Target, a monooxygenase from Alphaproteobacteria: MGRVLAVVTYGLPEGTSREAAVQMFRDSIPRYMATEGLLRKNVLYREGLGGGAYLWESQEAAEAAYNPEWVAYMTEKYNQPPTVEFYEMPITMDREYDTVYDEGAVADAAE

Starting antibody Fv: VH: QVQLQQSGPELVRPGVSVKISCKGSGYTSKYDSFHWVKQSHAESLEWIGVIFLRFSYTNYNQKFKDKATMTVDISSSTAYLELARLTSEDSAIYYCARALPGTLILAYWGQGTLVTVSS VL: DIVMTQTPKFLLVSAGDKVTITCKASQSVVFFLTWYQQKPGQSPKLLIYYASNRHTGVPDRFTGSGYGTDFTFTISTVQAEDLAVYFCQQDFDSPETFGGGTKVEIK

Folding the sequences together gives this model.
Amino acid sequence: MGRVLAVVTYGLPEGTSREAAVQMFRDSIPRYMATEGLLRKNVLYREGLGGGAYLWESQEAAEAAYNPEWVAYMTEKYNQPPTVEFYEMPITMDREYDTVYDEGAVADAAE
Amino acid sequence: QVQLQQSGPELVRPGVSVKISCKGSGYTSKYDSFHWVKQSHAESLEWIGVIFLRFSYTNYNQKFKDKATMTVDISSSTAYLELARLTSEDSAIYYCARALPGTLILAYWGQGTLVTVSS
Amino acid sequence: DIVMTQTPKFLLVSAGDKVTITCKASQSVVFFLTWYQQKPGQSPKLLIYYASNRHTGVPDRFTGSGYGTDFTFTISTVQAEDLAVYFCQQDFDSPETFGGGTKVEIK
Repeated sequence: MGRVLAVVTYGLPEGTSREAAVQMFRDSIPRYMATEGLLRKNVLYREGLGGGAYLWESQEAAEAAYNPEWVAYMTEKYNQPPTVEFYEMPITMDREYDTVYDEGAVADAAE
Repeated sequence: QVQLQQSGPELVRPGVSVKISCKGSGYTSKYDSFHWVKQSHAESLEWIGVIFLRFSYTNYNQKFKDKATMTVDISSSTAYLELARLTSEDSAIYYCARALPGTLILAYWGQGTLVTVSS
Repeated sequence: DIVMTQTPKFLLVSAGDKVTITCKASQSVVFFLTWYQQKPGQSPKLLIYYASNRHTGVPDRFTGSGYGTDFTFTISTVQAEDLAVYFCQQDFDSPETFGGGTKVEIK
């Protein structure tokens, strides 16, 4: 399978300041930097809610990552169970790095 | 087979800097990393930080942020730990380590580099 | 930082004894807990990861258990070669932190 986006959200404990939430996100960076198959993570914040947009190289990598171990980690860290929604990402347009990922073109090149 | 070979012992005067190295074998993954750990005595292990090979990203234990600088040379698969403004409290064995793939579990350890700061 | 408190600090035992070492975390680390063995003059060696998983080649007499804040490491029948310092470590959050170590000596 091609690229997958996982959209993760979770409630933050009542009274969590933005500064405290951002520090909790920072404390997790080495874990996600070590994670195989994770192409990009955008951490999401608004008052009362944390999240992430996770770009995975494949469905297999995404499914392996959102396992019971990860759910336990997230639930303990934020005292809230995460919600995870998956989306196929057949096309990625990246103006920051001036690239276009198109799964059709990647499949043809791999032949 | 993962192997980590560290540079030899250092005997240095207070106030100078030292740079120790850790050469790893087979670093071809963009997710590979080097961790550094200080052992001051037999019952004292302290995590200094981690450097990810291809990202130049470092994460330091705050305790060491003004003492230690981690760098990596991707072409030689070699990590470096530089220790600045040495004092007797910096005398220790310094280990490099690598994690099991996809984790932070330190499975592979170098032989250690003894740093002795003499007055 | 998550503080790992390891007890006891020292054990003097006879070969064949059961050794039990406790590691307490200042906050939950779920199962993100590792046990190391460091024999005299050697580097730390991974024994148990994720609280209870034995690393490849580690003998059955070494076991780990626990969840959250309270973890236990056991050597069921200690052997002379098990003379070492044993450490716990968490990797739940940065910075990774180690327990203070437990020195095991064999009579």

The site lay mainly on two helical stretches of the target, R26 to A34 and E69 to K77, with the loop at T35 to G37 alongside. The heavy chain covered the nonpolar patch of I29, P30, M33 and A34, while the light chain met D27, R31 and the second stretch.

Antibody residues are labelled heavy or light and numbered sequentially along each chain; unlabelled residues belong to the target. Nothing here was measured: the structures were predicted, and every effect on binding was judged computationally from the modelled interface. Each trial was compared with the template, meaning the best design up to that point.

## Trial 1: heavy G102N

Heavy G102N was predicted to leave the stability of the complex about the same. The glycine, in CDR-H3, only grazed A34 and E36, whereas asparagine rested against E36 and hydrogen-bonded to its backbone. The new bond may merely have repaid the cost of taking a polar group out of water. The template was unchanged.

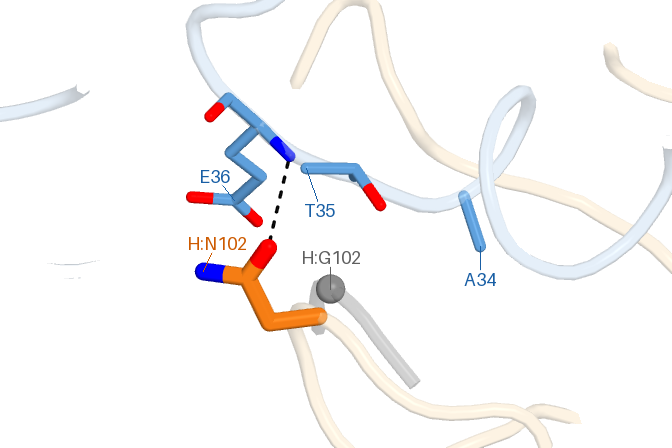
Heavy G102N beside A34, T35 and E36, with the old side chain in gray, the new one in orange and target residues in blue. Only one of the repeated predictions is pictured each time, with dashes for its possible hydrogen bonds; the discussion ignores those that don't recur across predictions.

## Trial 2: heavy G102R + light S94K

Heavy G102R + light S94K was predicted to destabilize the complex severely. Light S94, in CDR-L3, had touched D27 and P30 and shared a backbone-to-backbone hydrogen bond with D27. The variant could not be placed reliably on the target, so its contacts offered no explanation. Long, charged side chains may have crowded spots that held small residues, but either replacement could have been responsible. Both were dropped.

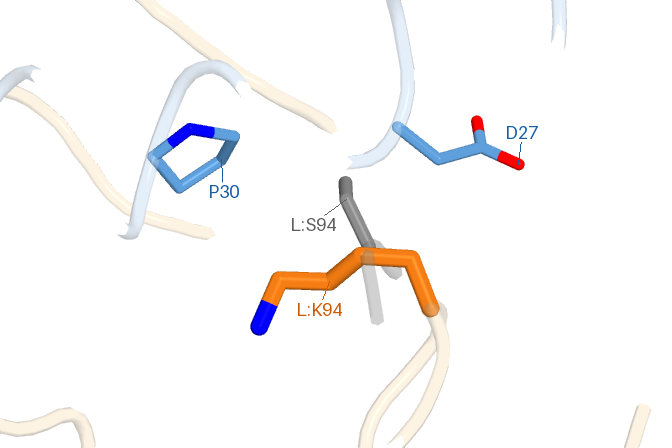
Light S94K with D27 and P30.

## Trial 3: heavy D32A + heavy N59Y

With heavy D32A + heavy N59Y, the prediction was a more stable complex. Heavy position 32, in CDR-H1, had no consistent target contact before or after. In CDR-H2, heavy N59 had reached only P30, while tyrosine lay against both I29 and P30 and hydrogen-bonded to the backbone of R26. Heavy V50 also met P30, though heavy F55 left M33.

Tyrosine plausibly suited this spot because its ring could cover nonpolar surface while its hydroxyl reached a polar partner. This trial alone could not divide the credit, and both replacements entered the template.

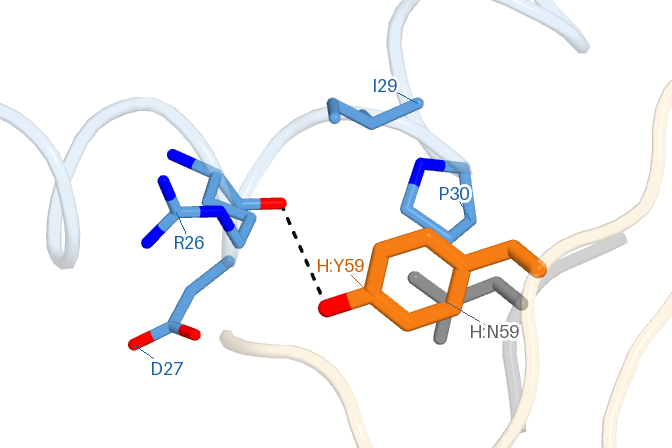
Heavy N59Y with R26, D27, I29 and P30.

## Trial 4: heavy Y31H + light D93E

Heavy Y31H + light D93E was predicted to destabilize the complex. Histidine kept the tyrosine's contact with E36 and added A34. Light D93 had formed a salt bridge with K77 while touching the similarly charged D27; the longer glutamate lost the bridge but stayed near D27. Keeping the repulsion without the attraction was a plausible cost, although heavy Y59 also slipped from R26 and I29 toward D27. Neither replacement was kept.

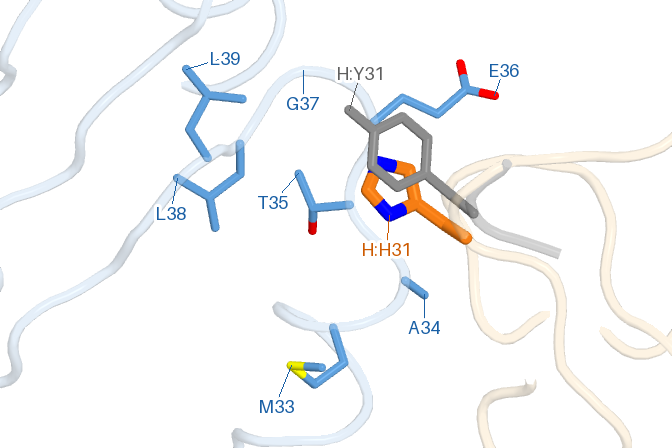
Heavy Y31H beside the target stretch from M33 to L39.

## Trial 5: heavy L104F

On its own, heavy L104F was predicted to destabilize the complex greatly. The CDR-H3 leucine had nestled against P30 and R31, but phenylalanine retained only P30. Heavy V50 lost P30 as well, and heavy Y59 lost R26 and I29. The larger, flat ring probably fitted poorly enough to disturb its neighbours' contacts, so leucine stayed.

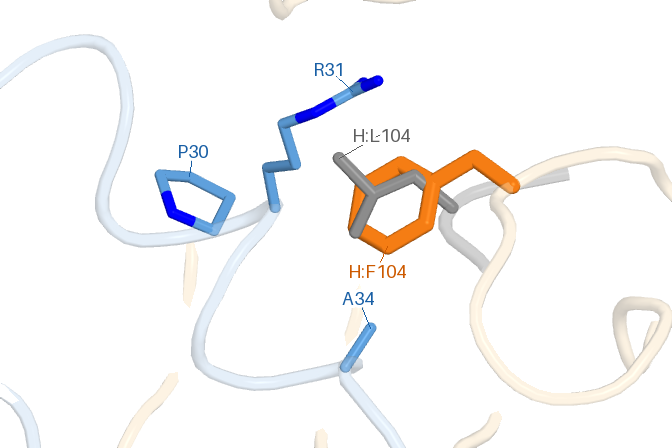
Heavy L104F with P30, R31 and A34.

## Trial 6: light F31D

A less stable complex was predicted for light F31D. The CDR-L1 phenylalanine had leaned on E69, and aspartate put a negative charge beside that glutamate. Light S28 and light V30 also lost E76, and light F32 lost Y73. Repulsion and the loss of aromatic surface likely both contributed, and the replacement was discarded.

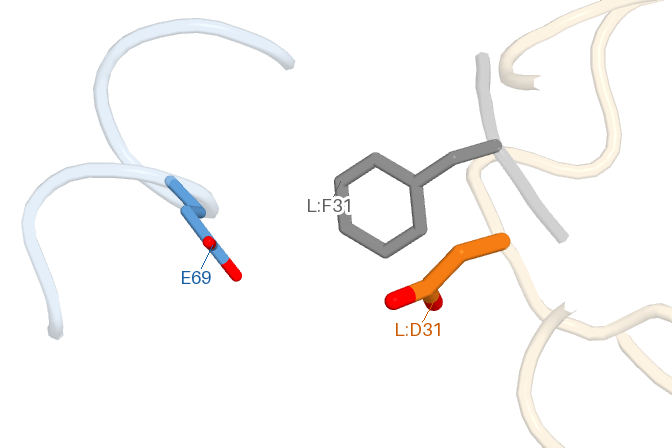
Light F31D next to E69.

## Trial 7: heavy F52Y + light D91Y

The pair heavy F52Y + light D91Y was predicted to destabilize the complex. Tyrosine at heavy 52, in CDR-H2, preserved the contacts with M33 and A34 and added a hydrogen bond to the backbone of P30. Light D91 had held R31 through a salt bridge and a hydrogen bond from its own backbone, whereas tyrosine there hardly reached it. Losing the arginine's charged partner seemed the likelier cause, but the replacements were not tested separately. The template stood.

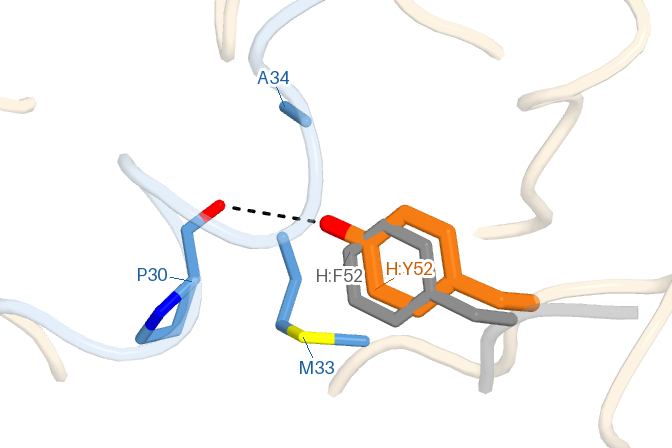
Heavy F52Y with P30, M33 and A34.

## Trial 8: light F32L

Light F32L was predicted to stabilize the complex. This CDR-L1 phenylalanine had touched R31 and Y73, and leucine kept only Y73. A hydrogen bond from the backbone of light F92 to R31 also disappeared. The contacts therefore did not explain the gain, though a smaller side chain may have eased crowding near R31. Leucine was carried forward.

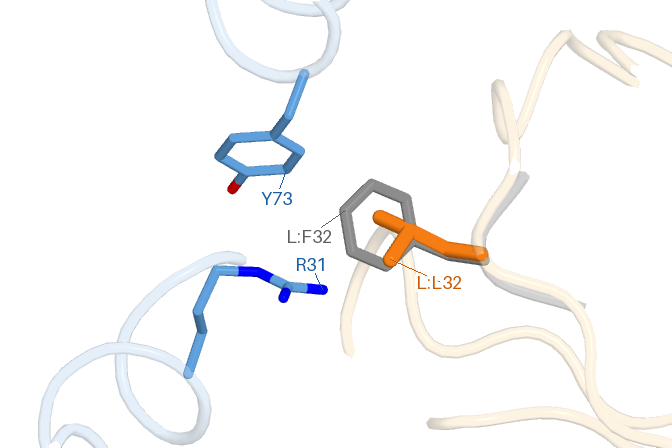
Light F32L with R31 and Y73.

## Trial 9: heavy Y59N + heavy G102D

Heavy Y59N + heavy G102D lowered the predicted stability of the complex. Going back to asparagine at heavy 59 gave up I29 and the hydrogen bond to R26, leaving only P30, and heavy V50 lost its contact with that proline. Aspartate at heavy 102 touched E36 and hydrogen-bonded to its backbone, but also brought an acid up to an acidic residue. Either change could have hurt, and neither was adopted.

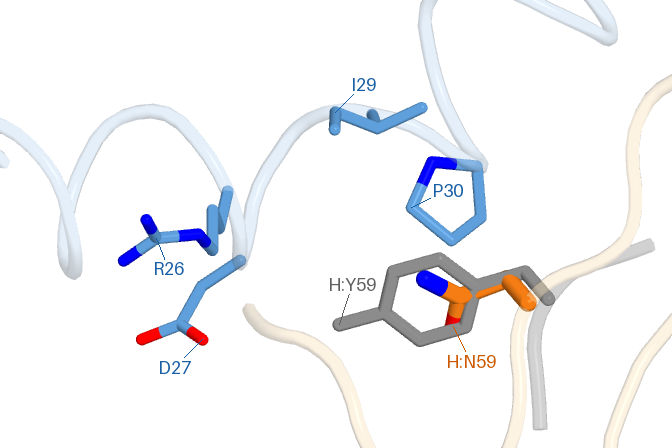
Heavy Y59N with R26, D27, I29 and P30.

## Trial 10: light D93P

Light D93P was predicted to destabilize the complex. Proline removed the negative charge near D27, which it only brushed, but also abolished the salt bridge to K77. Heavy Y59 again drifted from R26 and I29 toward D27. Both this variant and the earlier glutamate one had lost the bridge, suggesting that it was worth the nearby repulsion, though proline may also have strained the loop. Aspartate remained.

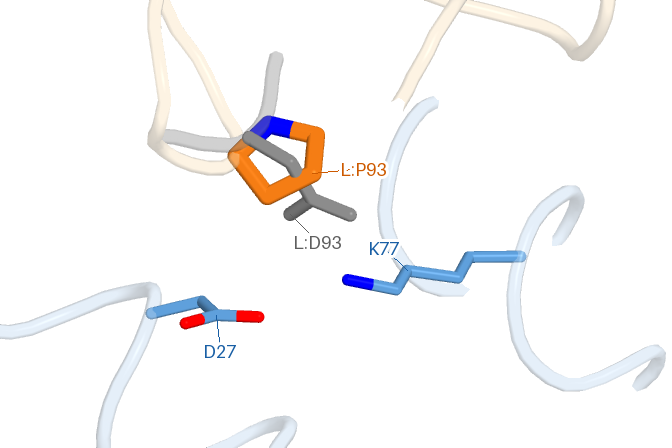
Light D93P with D27 and K77.

## Trial 11: heavy Y59N + heavy G102N

For heavy Y59N + heavy G102N, the complex was predicted to be less stable. Heavy N59 again touched P30 without reaching I29 or R26, while heavy N102 bonded to the E36 backbone. This time no acid had been added, and heavy G102N had been neutral on the starting design, so the result pointed to the missing tyrosine. The template was retained.

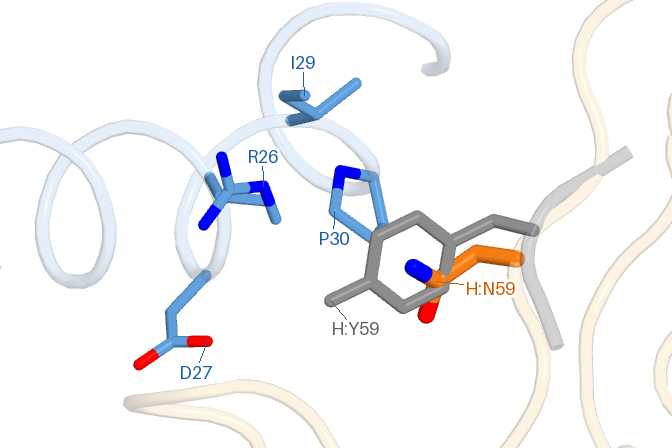
Heavy Y59N beside R26, D27, I29 and P30.

## Trial 12: heavy G102N

Heavy G102N, now alone on the updated template, made no clear difference to predicted stability. Where glycine had skimmed A34, T35 and E36, asparagine once more touched E36 and bonded to its backbone, while heavy Y31 lost G37. Glycine was kept. Because this variant differed from that of trial 11 only at heavy 59, the comparison isolated tyrosine as the better residue there.

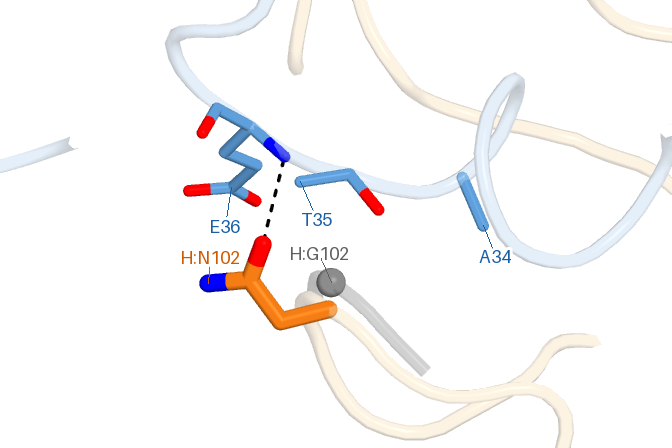
Heavy G102N with A34, T35 and E36.

## Trial 13: heavy S56G + light F31W

Heavy S56G + light F31W was predicted to stabilize the complex. Heavy position 56, in CDR-H2, had no lasting target contact as either residue, and tryptophan lay on E69 as phenylalanine had. Meanwhile heavy K30 lost a salt bridge to E57, and heavy Y31 let go of G37.

The contacts gave no clear reason for the improvement. The broader ring may have covered E69 better, or glycine may have relaxed its loop. Both replacements joined the template.

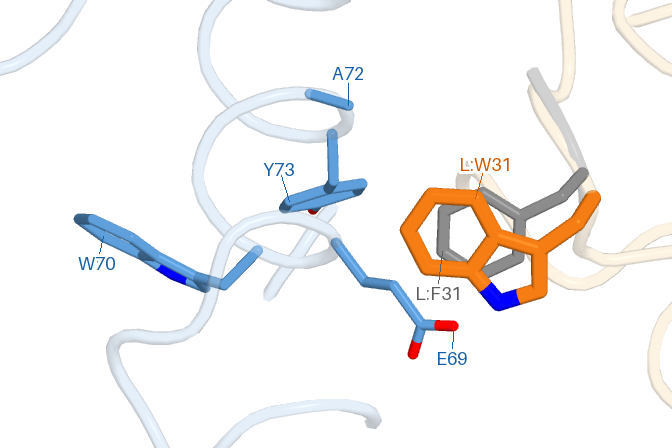
Light F31W with E69, W70, A72 and Y73.

## Trial 14: heavy F52M + light F92V

A large destabilization of the complex was predicted for heavy F52M + light F92V. Heavy F52 had covered M33 and A34, but methionine made only glancing contact with M33. Light F92 had spanned Y73, E76 and K77, all of which valine lost, just brushing R31 instead. The antibody shifted on the target, gaining contacts at L39 and E57 while CDR-H2 lost others at R26, I29 and P30. Removing a ring from each chain probably left too little to hold the original position, and both replacements were rejected.

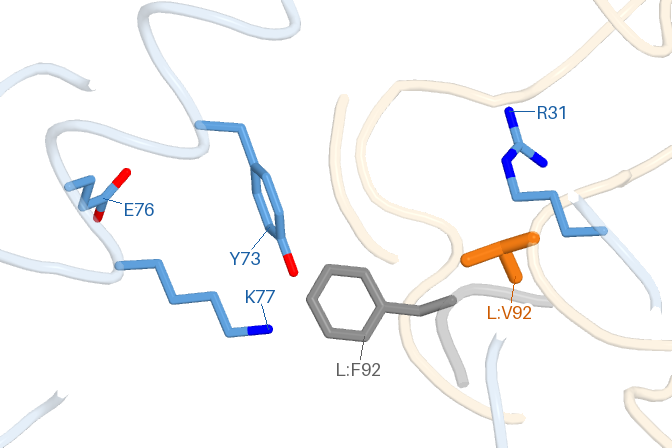
Light F92V with R31, Y73, E76 and K77.

## Trial 15: heavy F52L + light E96K

Heavy F52L + light E96K was predicted to destabilize the complex sharply. Leucine held M33 but lost A34. Light E96, in CDR-L3, had been at the fringe of P30, and lysine found no stable partner. Heavy Y57 lost M33, and heavy Y59 moved from R26 and I29 to D27. Poorer coverage of the nonpolar patch may have mattered, as may the charge reversal on a loop that faced R31. Neither replacement was carried forward.

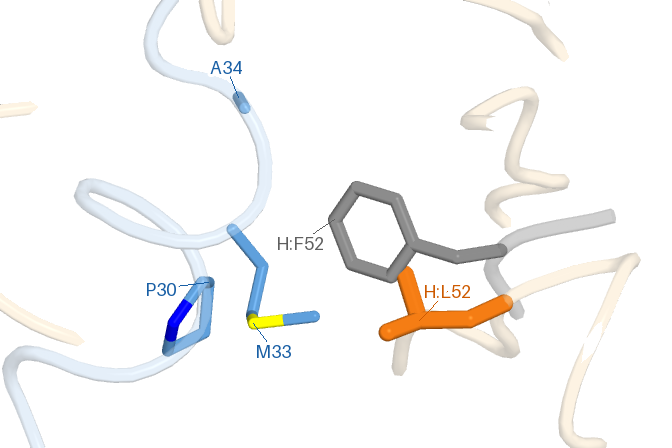
Heavy F52L with P30, M33 and A34.

## The resulting design

The best design came from trial 13 and carried heavy D32A + heavy S56G + heavy N59Y + light F31W + light F32L. Its interface was modelled with confidence, and its complex was predicted to be far more stable than the starting one.

Final Fv: VH: QVQLQQSGPELVRPGVSVKISCKGSGYTSKYASFHWVKQSHAESLEWIGVIFLRFGYTYYNQKFKDKATMTVDISSSTAYLELARLTSEDSAIYYCARALPGTLILAYWGQGTLVTVSS VL: DIVMTQTPKFLLVSAGDKVTITCKASQSVVWLLTWYQQKPGQSPKLLIYYASNRHTGVPDRFTGSGYGTDFTFTISTVQAEDLAVYFCQQDFDSPETFGGGTKVEIK

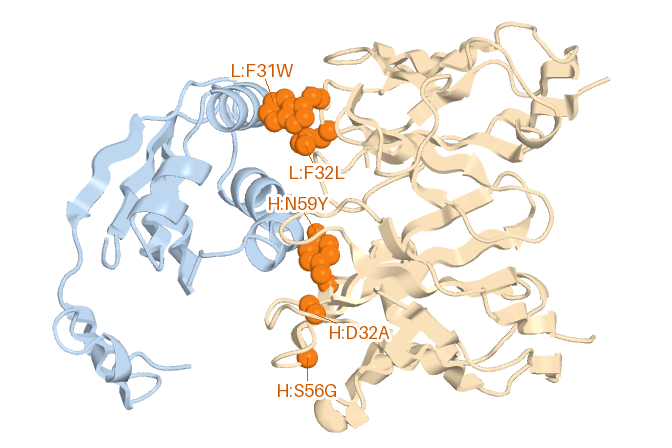
The whole final complex, with the target in pale blue, the antibody in pale orange and side chains that differ from the start as orange spheres.

## What the predictions favored

On the patch from I29 to A34, the predictions favored well-fitted nonpolar and aromatic side chains: tyrosine at heavy 59, which also reached the R26 backbone, and leucine rather than phenylalanine at heavy 104. Heavy V50, heavy F52 and heavy Y57 completed the cover, although heavy F52 was only ever replaced alongside another residue.

In the light chain, they favored aspartates at 91 and 93 to pair with R31 and K77, an aromatic ring at 31 against E69, and leucine at 32 against Y73. Light F92 spanned the second helix and appeared worth keeping; as with light D91, that evidence came from a paired trial.

The changes to avoid were an acid beside E69, extra bulk at heavy 104, loss of either light-chain salt bridge, and long basic residues at heavy 102 and light 94 together. An added hydrogen bond to the E36 backbone brought no predicted benefit.